# Substitutions in a minibinder against lumazine synthase

The target was 6,7-dimethyl-8-ribityllumazine synthase from Candidatus Falkowbacteria, an enzyme of riboflavin biosynthesis. The binder was a helical protein of 78 residues. All structures and outcomes here were computed, not measured.

Target sequence: MKSNKKIKIAIVAANFYPGITGRLISGARTVLRTAGVLEKNITVQLVPGCFELPLACQKMAQRKTCDALIALGCAIRGETDHYTYIAQGMTHGIMDVMLKYDKPIGFGVILVDSRKLALARSGAKINYGAGAAQAALAILHNKE

Starting binder: MTLEEKLKELSSLLKQLLKEFKQSFKGFIKEEAAEKGLDPNDPEAIAPNITPEDLAYIADNIIMFGQEVIAIIINVFQ

Folding the sequences together gives this model.
Amino acid sequence: MKSNKKIKIAIVAANFYPGITGRLISGARTVLRTAGVLEKNITVQLVPGCFELPLACQKMAQRKTCDALIALGCAIRGETDHYTYIAQGMTHGIMDVMLKYDKPIGFGVILVDSRKLALARSGAKINYGAGAAQAALAILHNKE
Amino acid sequence: MTLEEKLKELSSLLKQLLKEFKQSFKGFIKEEAAEKGLDPNDPEAIAPNITPEDLAYIADNIIMFGQEVIAIIINVFQ
Repeated sequence: MKSNKKIKIAIVAANFYPGITGRLISGARTVLRTAGVLEKNITVQLVPGCFELPLACQKMAQRKTCDALIALGCAIRGETDHYTYIAQGMTHGIMDVMLKYDKPIGFGVILVDSRKLALARSGAKINYGAGAAQAALAILHNKE
Repeated sequence: MTLEEKLKELSSLLKQLLKEFKQSFKGFIKEEAAEKGLDPNDPEAIAPNITPEDLAYIADNIIMFGQEVIAIIINVFQ
């Protein structure tokens, strides 16, 4: 079993809903810290919304001091197709970054129809940020 | 690291965590206020409209804060 002490993780978080995003960051950091990733090797970058996630992830992914990323955010469906276009474009962009740089990006973006559903996915029991951190670490260990 | 160095690191990390929790908690309350159609900057309008469901979400925030504290301790003393 290899130590996680040298692993450098960038959390990139869309902060349109700061309360929900804070819960996602909490879940992700709890997983990383418990897994032994050193505090100095965890960075958090905030962006305004989910549409900004792909470029921000790319900026971090191109750094040699970044081993994996965790993309966090929340978008709640409105009455128009805007939500769908943003969610699809964001997801494709993040996938493109992950494959271009050959670096894991744990996907912890909540895409739901209501705030109640977003809260259910950013809590102490079920947390998409925690899940994204777990996924990023799992993929890093497979590449070893 | 010496024990003294670990205790100083722990203190620093917990101070930063508390600052971040206060910021995040304020954001959470403002989001709940907006969801209810209330002025997010008016605690007197917000307080009487807090429901038992809201209290459960607030308790969940506190539980997650506690989980982060525990995780920092594990991390510093690994």

The site followed a target helix from Pro18 to Thr34, taking in Arg23, Arg29 and Arg33 and the loops at either end. Beside it lay the target's Arg115, Leu119 and a loop containing Gly123 and Ala124. The binder faced this basic surface with its first and third helices. Each trial altered the working design, the best binder so far.

## Trial 1: Positions 60 and 75

With aspartate 60 to tryptophan and asparagine 75 to aspartate, predicted affinity decreased sharply. Asp60 had formed a salt bridge with target Arg23 and a hydrogen bond to the Ala124 backbone, while Asn75 had bonded to the backbone of target Arg33 and Val37. The variant could not be placed reliably. Tryptophan's bulk or aspartate's inability to donate hydrogen bonds could have been responsible.

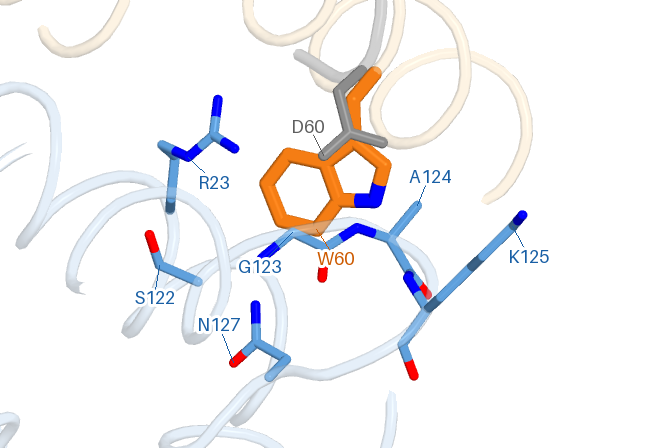
Aspartate 60 to tryptophan, overlaid on the earlier pose near target Arg23 and Ala124, with the old side chain gray, the new one orange and target residues blue. The close-ups each come from a single predicted structure, whose polar contacts are dashed; some don't hold up in repeat predictions, and the text doesn't count them.

## Trial 2: Positions 61 and 67

When asparagine 61 to isoleucine and glutamine 67 to glutamate went in, computed affinity fell. Asn61 had hydrogen-bonded to target Arg23, which isoleucine only grazed. Position 67 stayed at the fringe of target Thr30 and Ala124. Giving up a bond without gaining packing may explain the loss, though the new charge could have contributed.

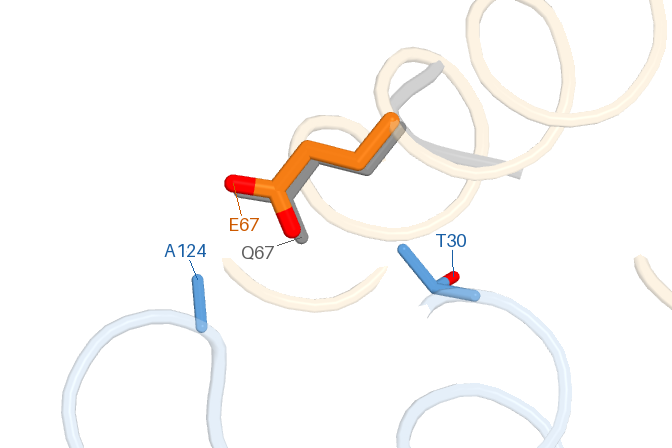
Glutamine 67 to glutamate, beside target Thr30 and Ala124.

## Trial 3: Positions 63 and 75

Isoleucine 63 to lysine with asparagine 75 to leucine seemed to hurt predicted binding. Lysine kept the contact with target Ala124, but brought positive charge to a basic surface. Leucine rested against target Gly36 and could not reproduce the backbone bonds of Asn75. The binder's Glu68 also lost its salt bridge to target Arg29.

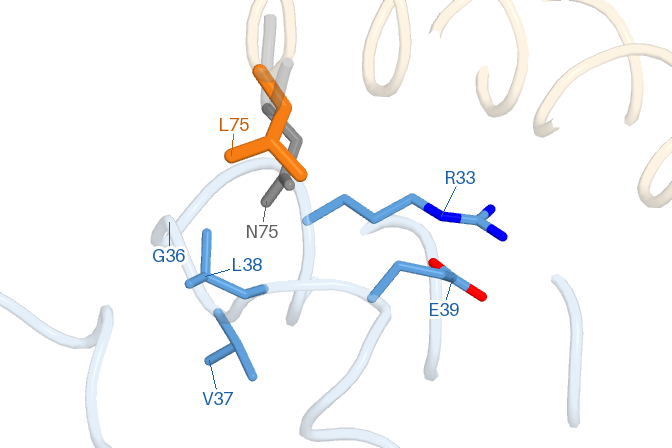
Asparagine 75 to leucine, near target Arg33, Gly36 and Val37.

## Trial 4: Positions 22 and 64

After lysine 22 to leucine and methionine 64 to glutamine, modelled affinity decreased. Position 22 had no lasting target contact in either form. Met64 had lain against target Arg23, Gly123 and Ala124; glutamine gained hydrogen bonds to the Ser122 and Gly123 backbone but lost Arg23. Those bonds may have been a poor trade for nonpolar packing.

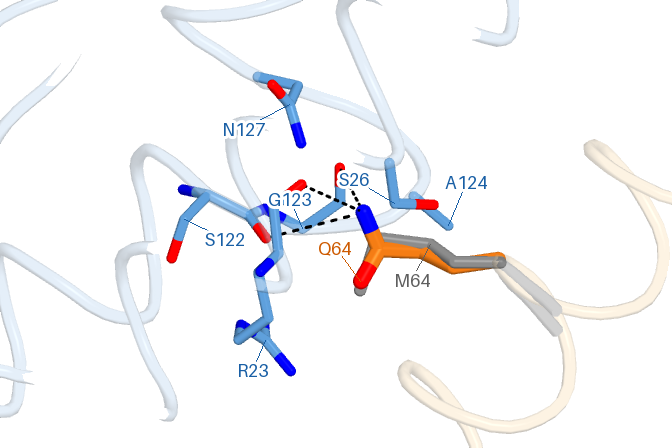
Methionine 64 to glutamine, among target Arg23, Ser122, Gly123 and Ala124.

## Trial 5: Positions 63 and 78

When the binder took isoleucine 63 to leucine and glutamine 78 to arginine, predicted affinity held. Leucine covered target Ala124 as its isomer had. At the binder's C-terminus, arginine stayed against target Gly36 but gave up the backbone bond there and the contact with Lys5, suggesting that neither mattered much. The pair was not kept.

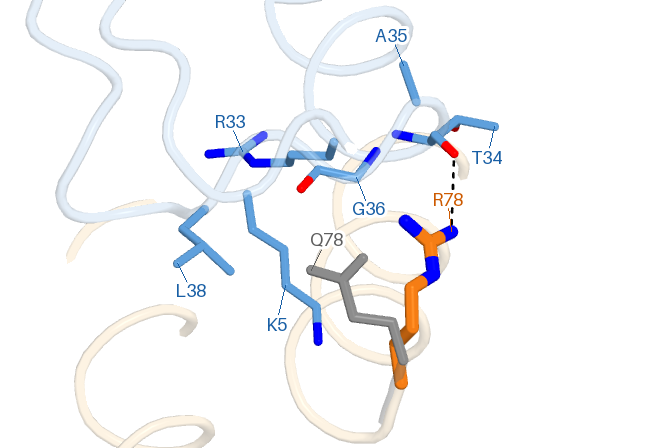
Glutamine 78 to arginine, near target Lys5 and Gly36.

## Trial 6: Position 71

Alanine 71 to arginine appeared to hurt computed binding badly, and no trustworthy complex emerged. The alanine, on the third helix, had sat against target Thr30 and Arg33. A long, positive side chain probably had too little room there and faced repulsion from the target's arginines.

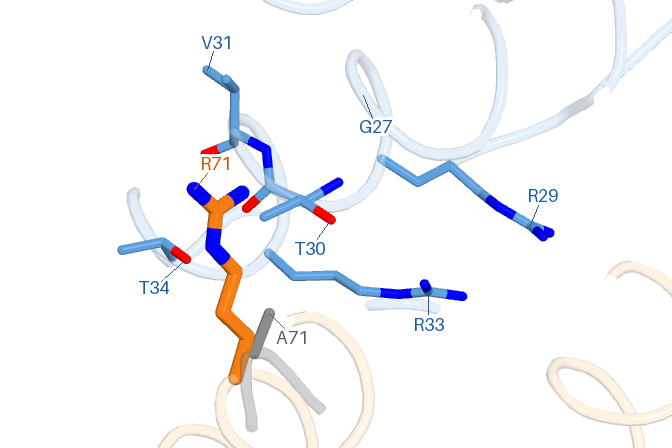
Alanine 71 to arginine, overlaid on the earlier pose near target Arg29, Thr30 and Arg33.

## Trial 7: Positions 31 and 61

With glutamate 31 to leucine and asparagine 61 to phenylalanine, predicted affinity was maintained. Glu31 had bonded to the backbone of target Gly19 and Ile20 and paired with Arg115. Leucine instead made nonpolar contact with target Tyr17, Ile20 and Arg115, and the binder's Glu35 took up a salt bridge to that arginine. Phenylalanine traded the hydrogen bond to target Arg23 for packing. Gains may have offset losses, and neither substitution was retained.

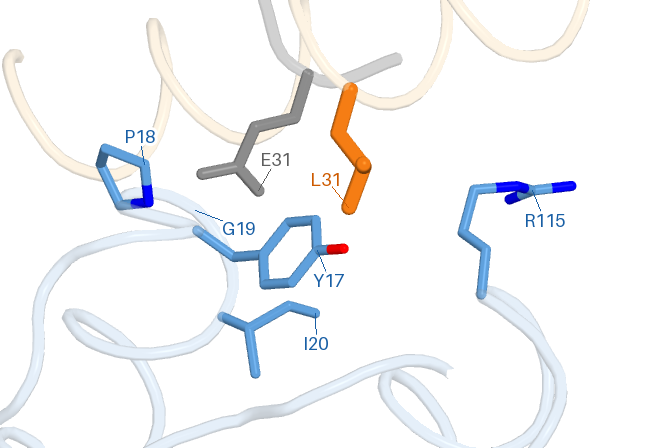
Glutamate 31 to leucine, near target Tyr17, Ile20 and Arg115.

## Trial 8: Position 13

When leucine 13 to alanine went into the first helix, modelled affinity held. Alanine no longer reached target Glu39, and the salt bridge from binder Glu53 to target Lys116 also lapsed. Both contacts looked dispensable, but without a gain Leu13 stayed.

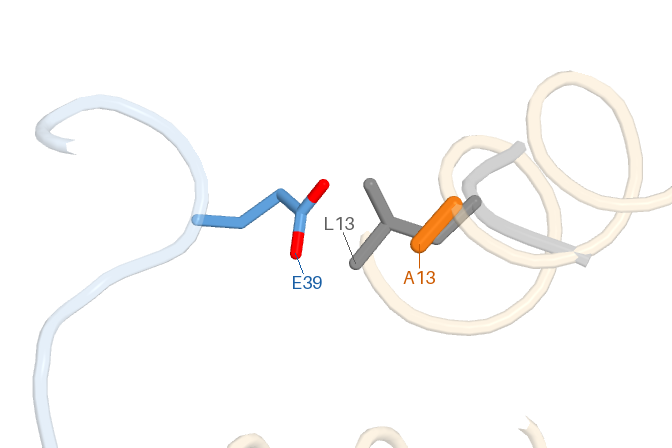
Leucine 13 to alanine, opposite target Glu39.

## Trial 9: Positions 17 and 53

Leucine 17 to methionine with glutamate 53 to arginine seemed very damaging to predicted binding. Leu17 had brushed target Arg29 and Arg33, and Glu53 had paired with target Lys116; neither replacement held a contact. The bridge from binder Glu68 to target Arg29 also disappeared. Since losing the Lys116 pairing had been harmless in trial 8, charge repulsion or disturbed packing within the binder seemed likelier causes.

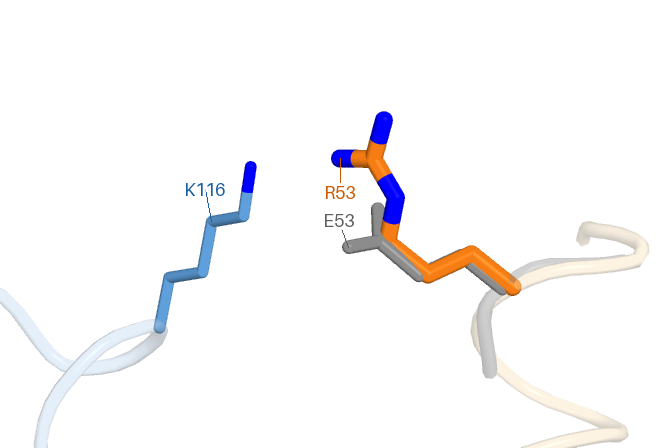
Glutamate 53 to arginine, opposite target Lys116.

## Trial 10: Position 64

Following methionine 64 to asparagine, computed affinity decreased. The shorter amide only skimmed target Arg23, Gly123 and Ala124, where methionine had fitted closely, and binder Glu68 again lost target Arg29. Together with the glutamine variant, this suggested that the position needed both reach and nonpolar surface.

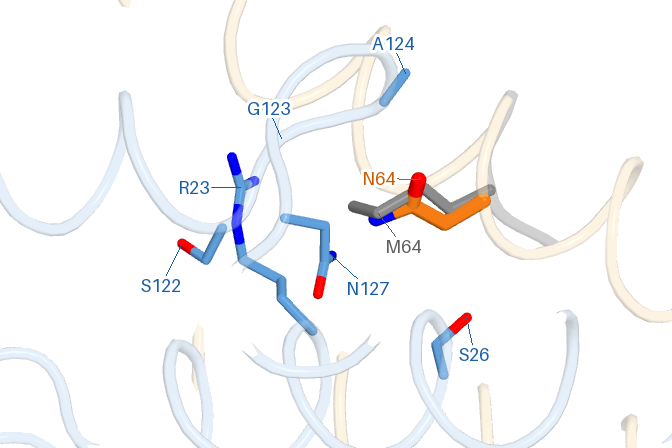
Methionine 64 to asparagine, near target Arg23, Gly123 and Ala124.

## Trial 11: Position 32

When glutamate 32 to leucine was introduced, predicted affinity held. The salt bridge to target Arg115 gave way to a glancing contact, but the binder's Glu35 formed one in its place. Neighbouring acids on the first helix could apparently cover for each other. The substitution was set aside.

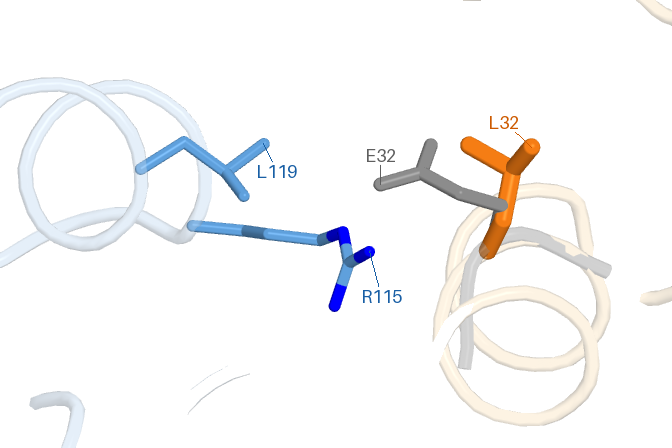
Glutamate 32 to leucine, near target Arg115 and Leu119.

## Trial 12: Position 24

Serine 24 to alanine seemed not to matter for modelled binding. Serine had only brushed the start of the target helix, at Pro18, Gly19, Gly22 and Arg23, and alanine made no persistent contact. The hydroxyl apparently contributed little, and the working design was unchanged.

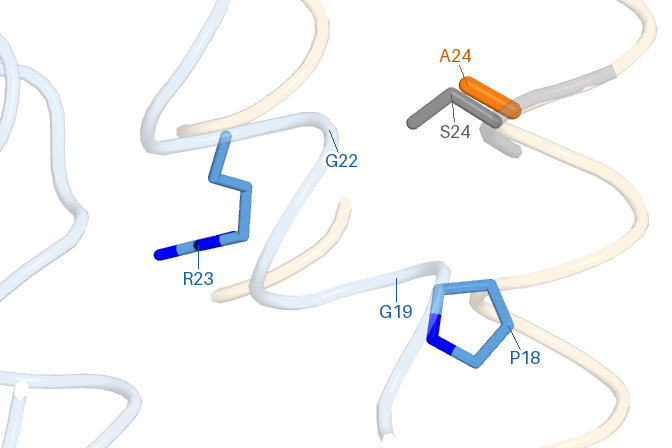
Serine 24 to alanine, facing target Pro18, Gly19, Gly22 and Arg23.

## Trial 13: Position 26

With lysine 26 to glutamate, predicted affinity was maintained. Neither side chain engaged the target, so extra negative charge away from the interface seemed to offer nothing, even against a basic site. Lys26 remained.

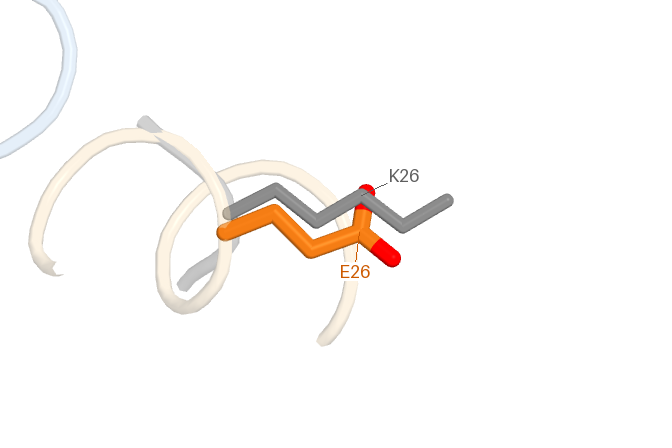
Lysine 26 to glutamate, with no target residue close enough to draw.

## Trial 14: Position 57

When tyrosine 57 to glutamine went into the third helix, computed affinity rose. Tyrosine had touched target Leu119 and bonded to Arg23 through its own backbone. Glutamine kept the Leu119 contact and bonded to Arg23 through its side chain, whose flexible amide may have met the arginine more comfortably. The gain came despite binder Glu53 losing target Lys116, and this variant became the working design.

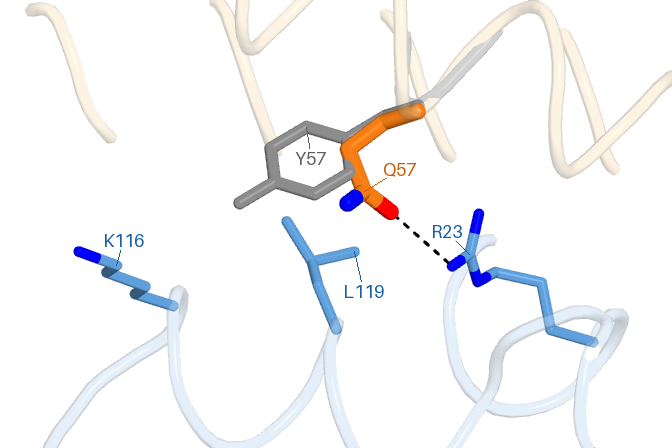
Tyrosine 57 to glutamine, near target Arg23, Lys116 and Leu119.

## Trial 15: Positions 24 and 61

Serine 24 to threonine with asparagine 61 to methionine seemed to help predicted binding. Threonine, larger by a methyl group, settled against target Gly19 and Gly22, where the absence of side chains leaves the helix exposed. Methionine lay against target Arg23 instead of hydrogen-bonding to it, and the backbone of binder Phe28 gained a bond to target Arg115. Closer packing probably helped, although the credit could not be divided. Both substitutions joined Gln57 in the working design.

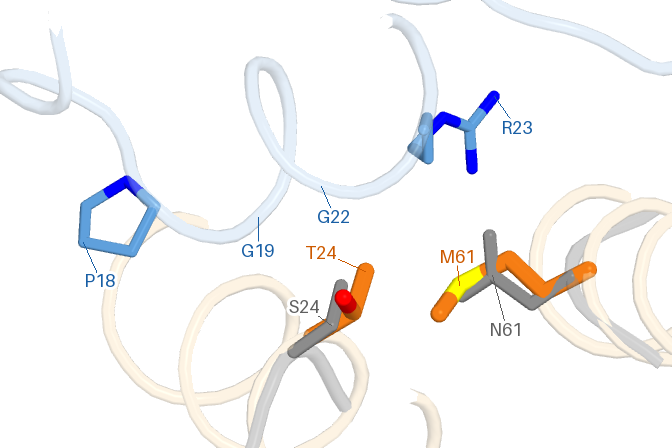
Serine 24 to threonine and asparagine 61 to methionine, beside target Gly19, Gly22 and Arg23.

## Trial 16: Positions 20 and 31

After glutamate 20 to glutamine and glutamate 31 to aspartate, modelled affinity decreased steeply. Neutral Gln20 lost the salt bridge to target Arg29. The shorter Asp31 kept target Tyr17 and the Gly19 backbone bond but lost Pro18 and Arg115. Binder Phe28 also let go of target Arg115, and binder Glu35 came close to the like-charged target Glu79. Weakening the hold on both arginines together may explain the size of the drop.

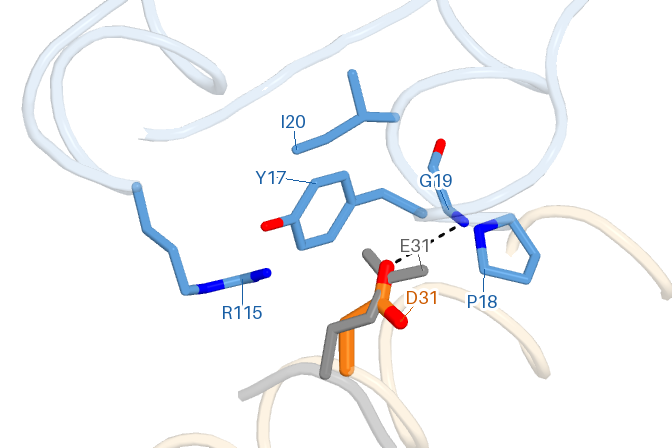
Glutamate 31 to aspartate, near target Tyr17, Pro18, Gly19 and Arg115.

## Trial 17: Position 31

When glutamate 31 to arginine was introduced alone, predicted affinity fell drastically, and the binder had no dependable placement. Glutamate had suited both target Arg115 and the backbone amide of Gly19 at the helix's N-terminus. Arginine would oppose both. Neutral leucine had been tolerated in trial 7, so repulsion or crowding was a likelier cause than loss of the acid alone.

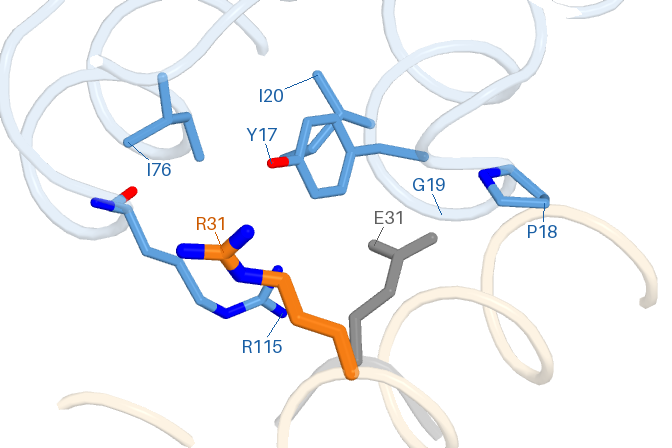
Glutamate 31 to arginine, overlaid on the earlier pose near target Tyr17, Gly19 and Arg115.

## Trial 18: Position 27

Glycine 27 to arginine appeared to hurt computed binding severely. Glycine had just skirted target Pro18 and Gly19. Arginine made contact with Pro18, but binder Phe28 lost its bond to target Arg115 and binder Glu68 its bridge to target Arg29. Such scattered losses suggested that the large side chain had shifted the binder.

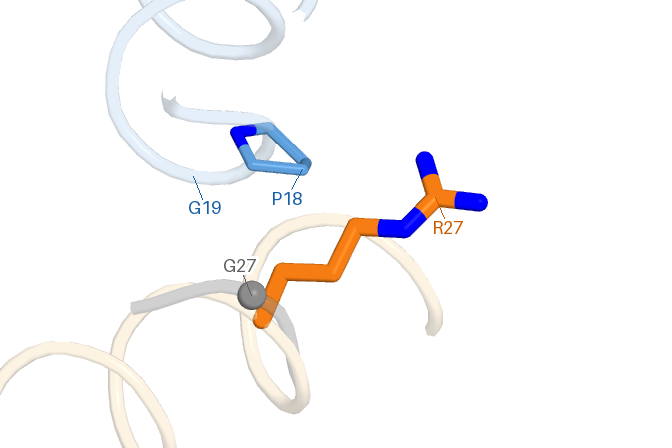
Glycine 27 to arginine, beside target Pro18 and Gly19.

## Trial 19: Positions 72 and 78

With isoleucine 72 to glutamine and glutamine 78 to tryptophan, predicted affinity decreased. Gln72 stayed against target Arg33 and added hydrogen bonds to it and Glu39, while tryptophan lost the contact with target Lys5. Meanwhile binder Glu68 lost its bridge to target Arg33, Ala71 came away from target Thr30, and Phe28 lost its bond to target Arg115. The new bonds may have come at the expense of the surrounding fit.

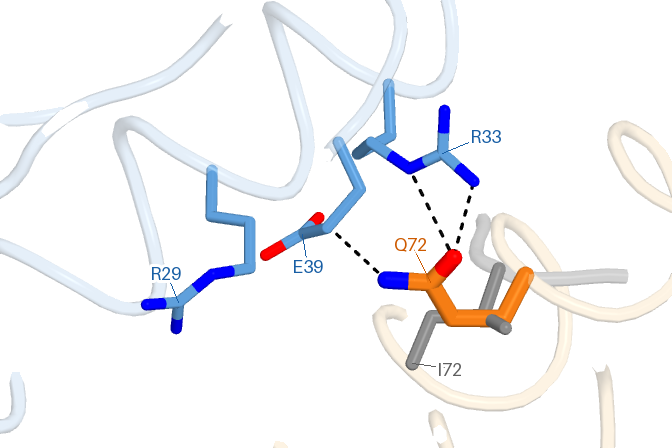
Isoleucine 72 to glutamine, near target Arg29, Arg33 and Glu39.

## What the target wants from a binder

The best design was that of trial 15, carrying tyrosine 57 to glutamine, serine 24 to threonine and asparagine 61 to methionine. It was predicted to bind far better than the starting design, with a confidently modelled interface.

Final binder: MTLEEKLKELSSLLKQLLKEFKQTFKGFIKEEAAEKGLDPNDPEAIAPNITPEDLAQIADMIIMFGQEVIAIIINVFQ

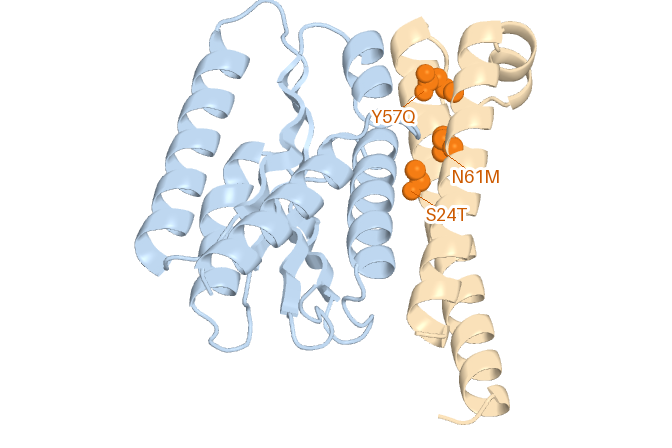
The final complex, with the target pale blue, the binder pale orange and side chains that differ from the start as orange spheres.

The predictions favored acids within reach of the target's arginines: binder Glu20 at Arg29, Glu31 and Glu32 at Arg115, and Glu68 at Arg29 and Arg33. Glu68 was never substituted, but every variant that lost one of its bridges fared worse. Glu32 could be spared, and Glu31 tolerated leucine in one pairing.

Around target Arg23 and the Ala124 loop, they favored flexible side chains, with glutamine at binder position 57 and methionine at 64, alongside Asp60 and an aliphatic residue at 63. Methionine at 61 and threonine at 24 were favored as a pair. Small residues suited the close approaches at binder positions 27 and 71, and Asn75 supplied bonds to the target backbone.

Above all, the predictions argued against arginine at binder positions 27, 31 or 71, and against polar amides at 64. Extra hydrogen bonds did not rescue variants that lost packing or salt bridges, and peripheral changes at 13 and 26 made little difference.